# A minibinder against a bacterial type-4 uracil-DNA glycosylase

Our target was a type-4 uracil-DNA glycosylase, with this sequence: MARRTLTKTAKRATPSPTESTSAKPDNDSFDAIALDLKDCTRCKLCKQGRSQIVLGEGNPKARLMFVGEAPGEQEDTEGRPFVGRSGQLLDKMIEAIGLTRADVFIANIVKCRPPENRNPEPDEIETCSPYLHRQLEIVKPEIILALGKFASQTLLQTETRISDLRGTFQNYRGAKLMPTFHPAYLLRNPSSKKDAWTDWQTVAKELKLKIPNIKNSAPQ

We started from this 93-residue minibinder: MKIEKARVLSVELLGEGKYAVELLVEEKLSSGKVVKRRRVVEVEKMTPDFAIMIWLDEDLYVDLNASVFYIVYPDKGIEEGRVAKKIEDVKEQ

Every structure and binding outcome you will meet here was computed, not measured.

The site spanned a helical stretch of the target from Arg85 to Ala96, another from Leu187 to Gln201, and a strand around Lys215. The binder's helix laid Ile52, Met53, Trp55 and Leu56 against it. To one side, the binder's first strand met the target's strand; to the other, binder Tyr73 and the following loop reached target Pro190 and Ser191.

## The helix and its surroundings

Trial 1, W55E, made a far poorer predicted binder. On the binder's helix, Trp55 had rested against target Lys92 and Glu95 and hydrogen-bonded with Lys92. Glutamate left no reliable pose, plausibly because it removed a broad ring and put negative charge near Glu95.

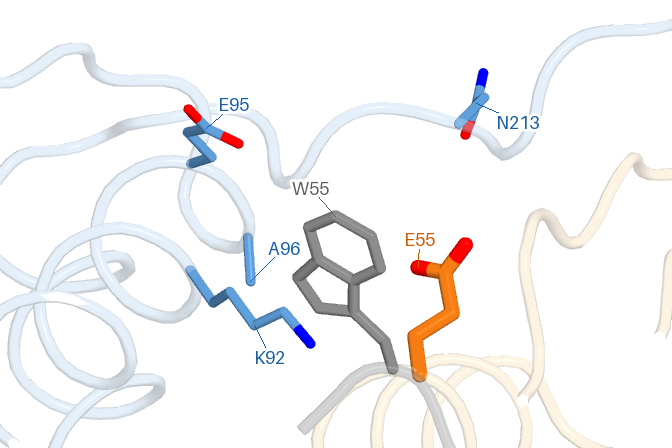
The W55E swap near target Lys92 and Glu95, with the old side chain gray, the new one orange and target residues blue. The close-ups each come from a single predicted structure, whose polar contacts are dashed; the text counts only contacts that most of the models share.

With E58Y in trial 2, predicted affinity fell. Glu58, in the loop after the binder's helix, had formed a salt bridge with target Arg85. Neutral tyrosine cannot replace that charge pair, which may be why the docking became uncertain.

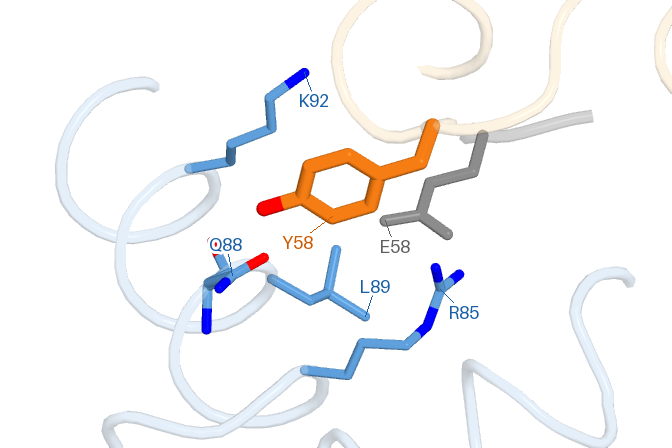
E58Y beside target Arg85, Leu89 and Lys92.

Trial 3 combined E16S, I52V, D75E and R82I, and was predicted to weaken binding. Binder Ile52 had leaned on target Trp197 and binder Asp75 had hydrogen-bonded to target Ser191; the other two had no steady contact. Without a dependable pose, we could not apportion blame.

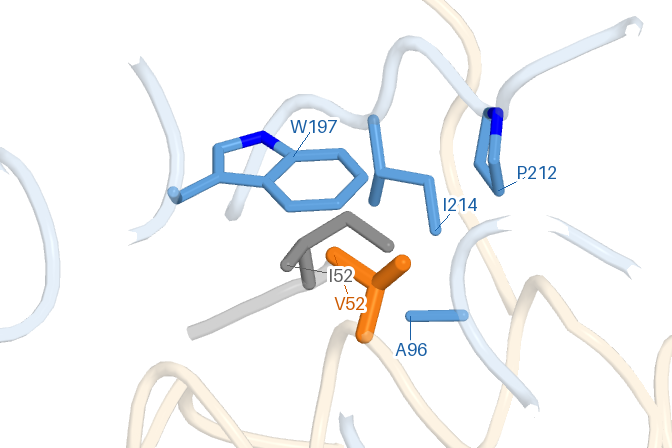
I52V near target Trp197 and Ile214.

W55L, L56K, D57E and L60A together gave a large predicted loss in trial 4, again with no trustworthy pose. Binder Leu56 had nestled against target Leu89, Lys92 and Met93. Putting charge into that greasy patch while removing the neighbouring ring was a likely problem, though no swap was isolated.

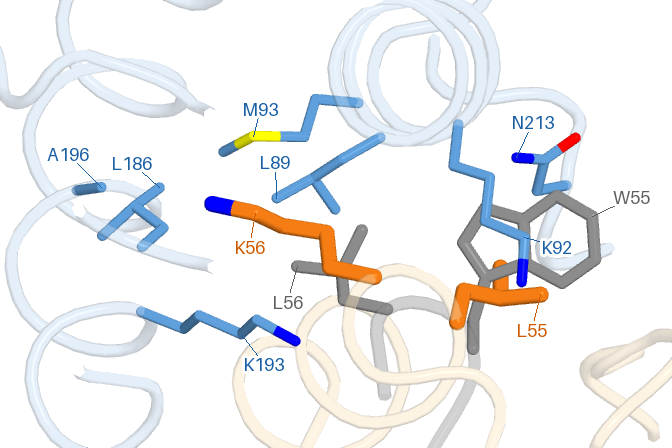
L56K and W55L, laid onto the earlier design's pose, near target Leu89, Lys92 and Met93.

Predicted affinity also dropped steeply in trial 5, with E12Q, E16R, L56Q and Y73F. The binder's placement was unresolved. Polar glutamine at 56 was one suspect, but the binder also gave up Glu12's charge and Tyr73's hydroxyl.

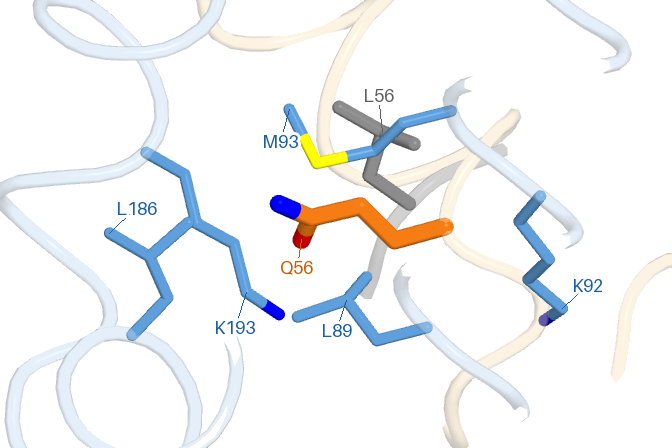
L56Q, laid onto the earlier design's pose, near target Leu89, Lys92 and Met93.

## The first strand and the loop after the helix

Trial 6, E12R, was predicted to strengthen binding, and became the best design so far. On the binder's first strand, Glu12 had formed a salt bridge with target Lys215, whereas arginine only grazed target Asn213 and Ile214. These contacts did not explain the improvement.

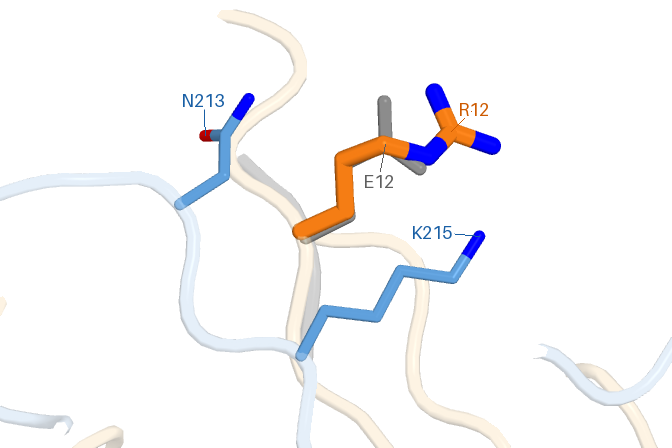
E12R beside target Asn213 and Lys215.

D57A brought a predicted gain in trial 7 and was carried forward too. Just past the binder's helix, Asp57 had brushed target Lys193; alanine brushed both Lys92 and Lys193. Elsewhere, binder Glu79 gained a salt bridge with target Lys194. Perhaps the smaller side chain let the binder settle differently.

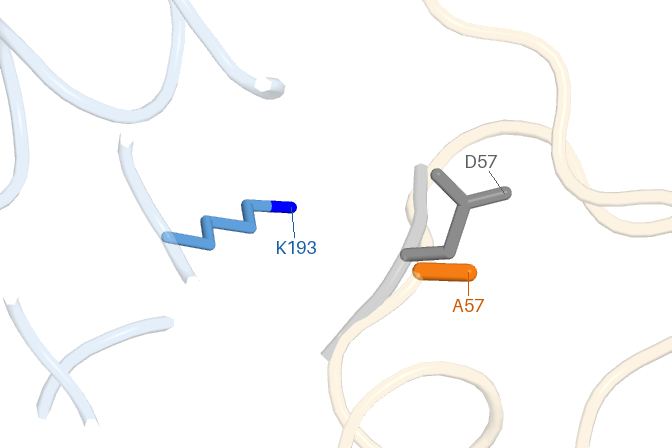
D57A next to target Lys193.

Trial 8 reversed the earlier swap with R12E, and predicted affinity was about unchanged, so arginine stayed. Glutamate merely skimmed target Lys215 without restoring the salt bridge, while binder Asp49 gained a hydrogen bond to target Gln201. In this background, the charge at 12 seemed to matter little.

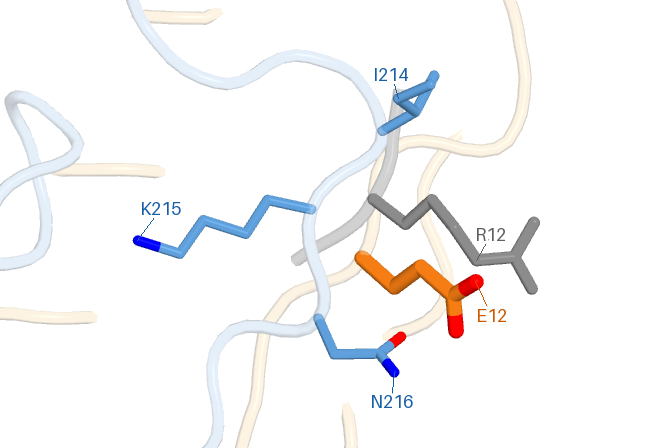
R12E near target Ile214, Lys215 and Asn216.

## The helix beside the target's Trp197 and strand

In trial 9, I52T made no appreciable difference to predicted binding and was set aside. Binder Ile52 had touched target Trp197 and Ile214; the smaller, more polar threonine kept only Trp197. New contacts may have compensated: binder Asp49 hydrogen-bonded to target Trp197 and Gln201, and binder Ser10 met target Asn216.

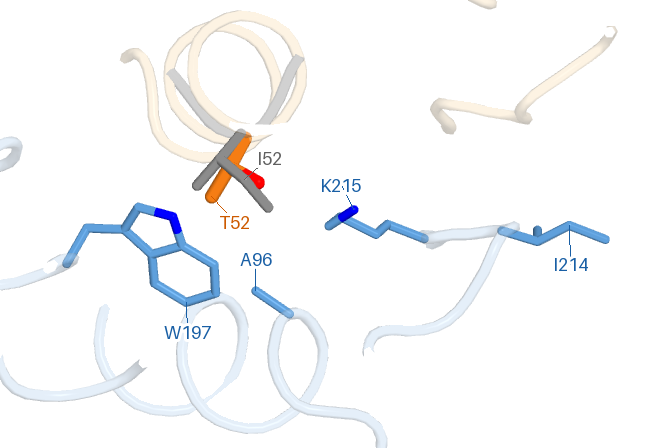
I52T near target Trp197 and Ile214.

Predicted affinity rose in trial 10, which joined V41L, F50E, I52T and W55F and became the best design so far. Binder positions 41 and 50 made no steady contact before or after. Thr52 lay against target Trp197 and Lys215. Phe55 kept its packing on target Lys92 but lost tryptophan's hydrogen bond, and exchanged Glu95 and Ile214 for Lys215 and Ser217 while retaining Asn216.

Binder Asp49 again bonded to target Trp197 and Gln201, binder Pro74 met target Pro190, and binder Glu79 lost its salt bridge. Since I52T alone had been neutral, the gain probably needed other swaps, but we could not say which.

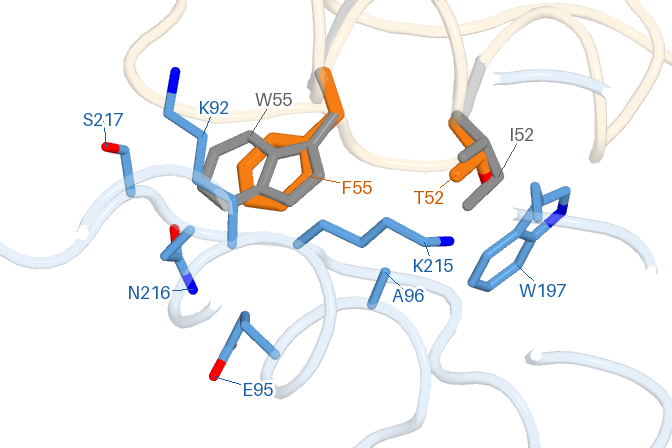
W55F and I52T among target Lys92, Trp197, Lys215 and Asn216.

## Along the target's two helical stretches

Trial 11, Y73V, was predicted to weaken binding greatly. From the binder's fifth strand, Tyr73 had covered target Pro190 and Ser191; valine made no lasting contact. Nearby binder Asp75 also lost its hydrogen bonds to Ser191 and its contact with target Asn189. The ring's reach apparently supported this whole corner.

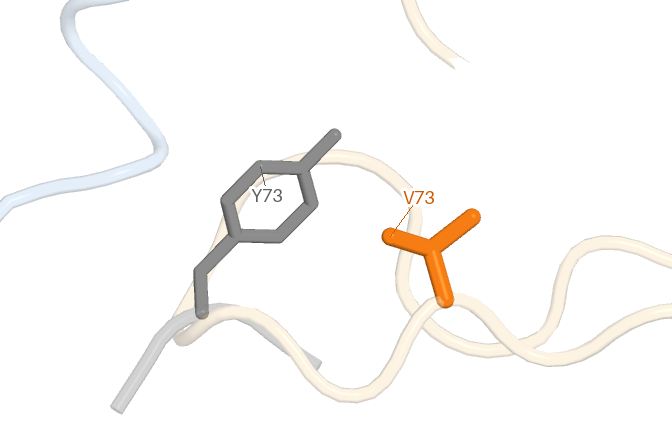
Y73V, with the old binder laid onto the new pose and no target residue close enough to draw.

F55E produced a much poorer predicted binder in trial 12, with no convincing pose. Binder Phe55 had spanned target Lys92 and the stretch from Lys215 to Ser217. As in trial 1, glutamate could not stand in for a ring, suggesting that the nearby lysines offered packing surface more than useful charge.

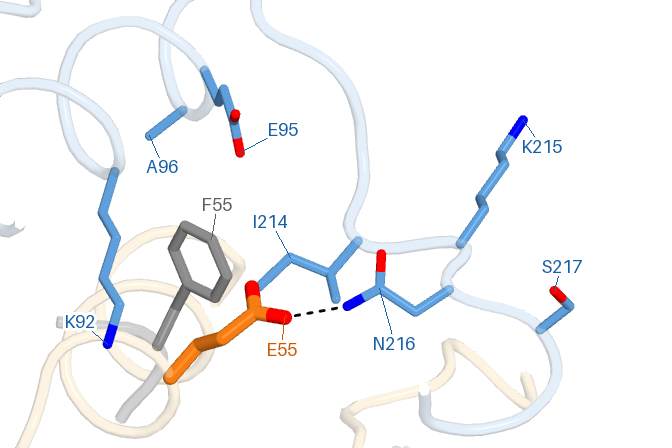
F55E among target Lys92, Glu95, Lys215 and Asn216.

For A57Y in trial 13, predicted affinity decreased sharply. Tyrosine added only a glancing contact with target Pro190. Meanwhile, binder Leu56 lost target Leu89, binder Glu58 lost target Leu187, and binder Asp49 lost its bond to target Trp197. Bulk in this loop probably pushed the helix out of position.

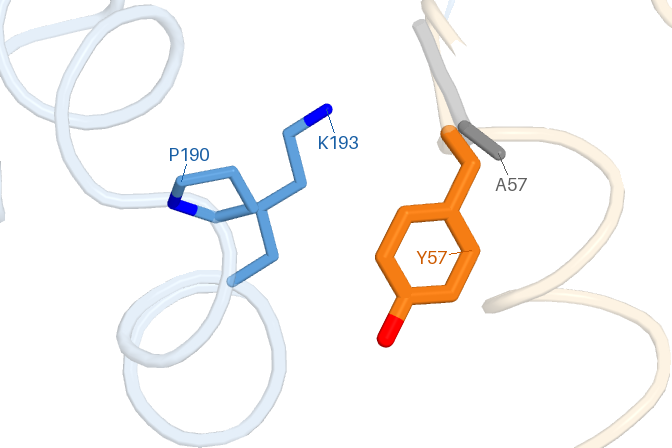
A57Y beside target Pro190 and Lys193.

Trial 14, L56I, gave a large predicted loss. Isoleucine kept target Lys92, Met93 and the backbone hydrogen bond to Lys193, and now also leaned on Lys193, but no longer reached Leu89. The two side chains are isomers, so shape was the likely issue: isoleucine branches closer to the backbone.

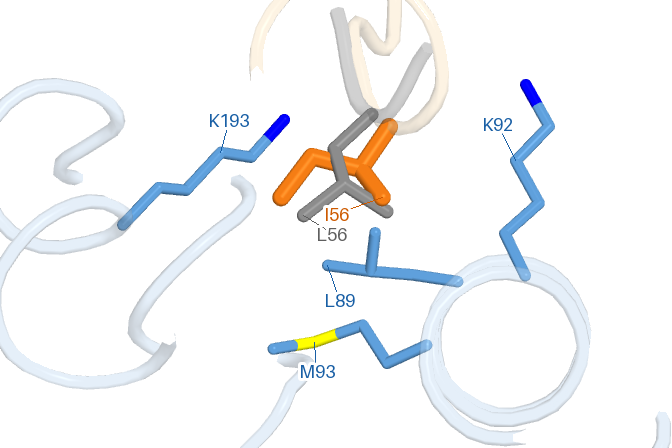
L56I against target Leu89, Lys92, Met93 and Lys193.

With M53R in trial 15, predicted affinity fell a long way and the pose became unreliable. Binder Met53 had lain across target Lys193, Lys194 and Trp197. Methionine suits lysine's hydrocarbon stem and tryptophan's ring, whereas arginine presumably brought unwelcome positive charge between the two lysines.

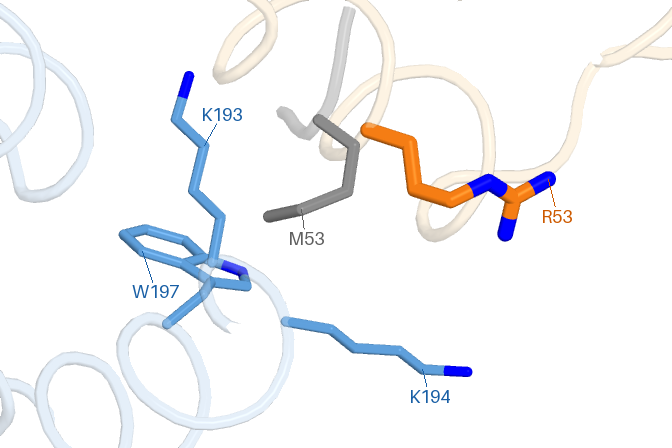
M53R, laid onto the earlier design's pose, near target Lys193, Lys194 and Trp197.

K76Y made a poorer predicted binder in trial 16. In the binder's loop, Lys76 had touched target Ser191, and tyrosine added a hydrogen bond to it. But binder Asp75 lost its own bonds to Ser191 and its contact with target Asn189, apparently an unfavorable exchange.

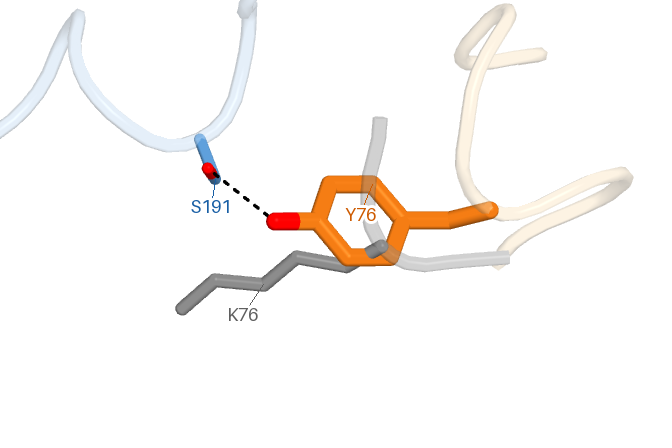
K76Y beside target Ser191.

In trial 17, L56F decreased predicted affinity. Phenylalanine kept leucine's partners and added packing on target Ala96, Lys193 and Trp197. Binder Phe55 gained a backbone hydrogen bond to target Lys92, while binder Asp49 lost its bond to target Gln201. The ring may have crowded a space better fitted to leucine.

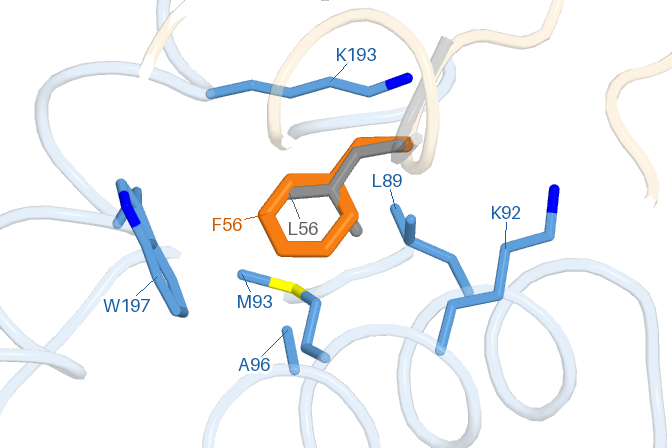
L56F among target Leu89, Met93, Ala96 and Trp197.

Trial 18 combined R12E, L13Y, E58R and Y73F, for a large predicted loss and no credible pose. Previously, binder Leu13 had paired its backbone with target Asn213, and binder Glu58 had touched target Leu187. Arg58 might have been repelled by target Arg85, and R12E alone had been neutral earlier, but the cause remained unassigned.

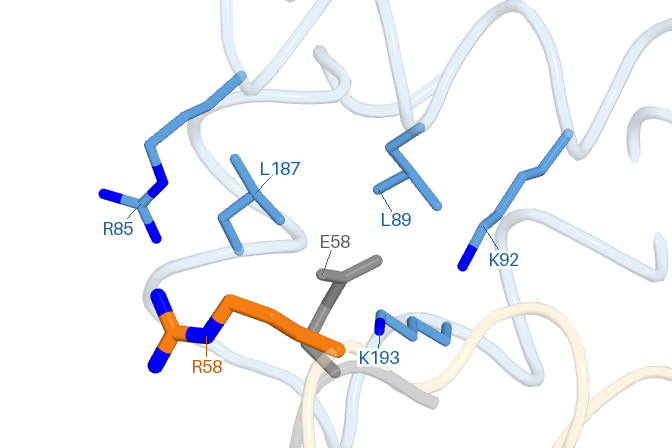
E58R near target Arg85, Lys92 and Leu187.

## The interface as a whole

The best design overall came from trial 10, carrying E12R, V41L, F50E, I52T, W55F and D57A: MKIEKARVLSVRLLGEGKYAVELLVEEKLSSGKVVKRRRVLEVEKMTPDEATMIFLAEDLYVDLNASVFYIVYPDKGIEEGRVAKKIEDVKEQ

It was a far better predicted binder than the start, with a confidently modelled interface. Binder Leu9, Val11 and Leu13 formed backbone hydrogen bonds with target Ser217, Lys215 and Asn213, respectively, pairing the two strands.

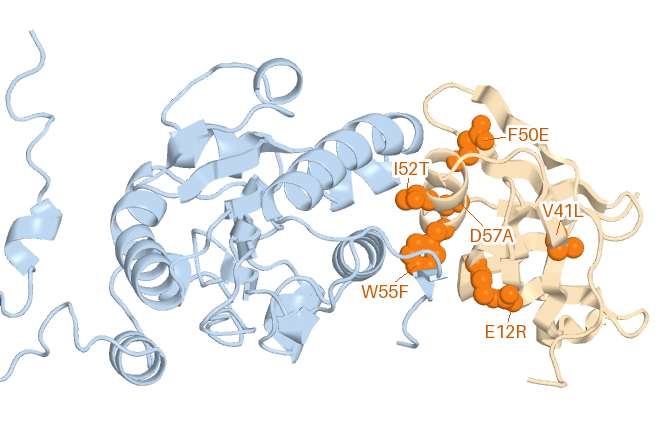
The whole final complex, with the target pale blue, the binder pale orange and side chains that differ from the start as orange spheres.

So what did this target want? At the center, the predictions favored leucine at binder position 56 against target Leu89 and Met93, methionine at 53 across target Lys193, Lys194 and Trp197, and an aromatic ring at 55 on target Lys92. Position 52 accepted isoleucine or threonine, and 57 did best with little alanine.

Around that center, they favored tyrosine at binder position 73 on target Pro190, with binder Asp75 free to bond to target Ser191. The best models also kept binder Asp49 bonded to target Trp197 and Gln201, glutamate at 58, and the strand pairing, with either charge tolerated at 12.

They argued against glutamate at 55, arginine at 53, isoleucine or phenylalanine at 56, valine at 73, and tyrosine at 57, 58 or 76. Above all, they favored a fit that preserved neighbouring contacts over one that simply added more.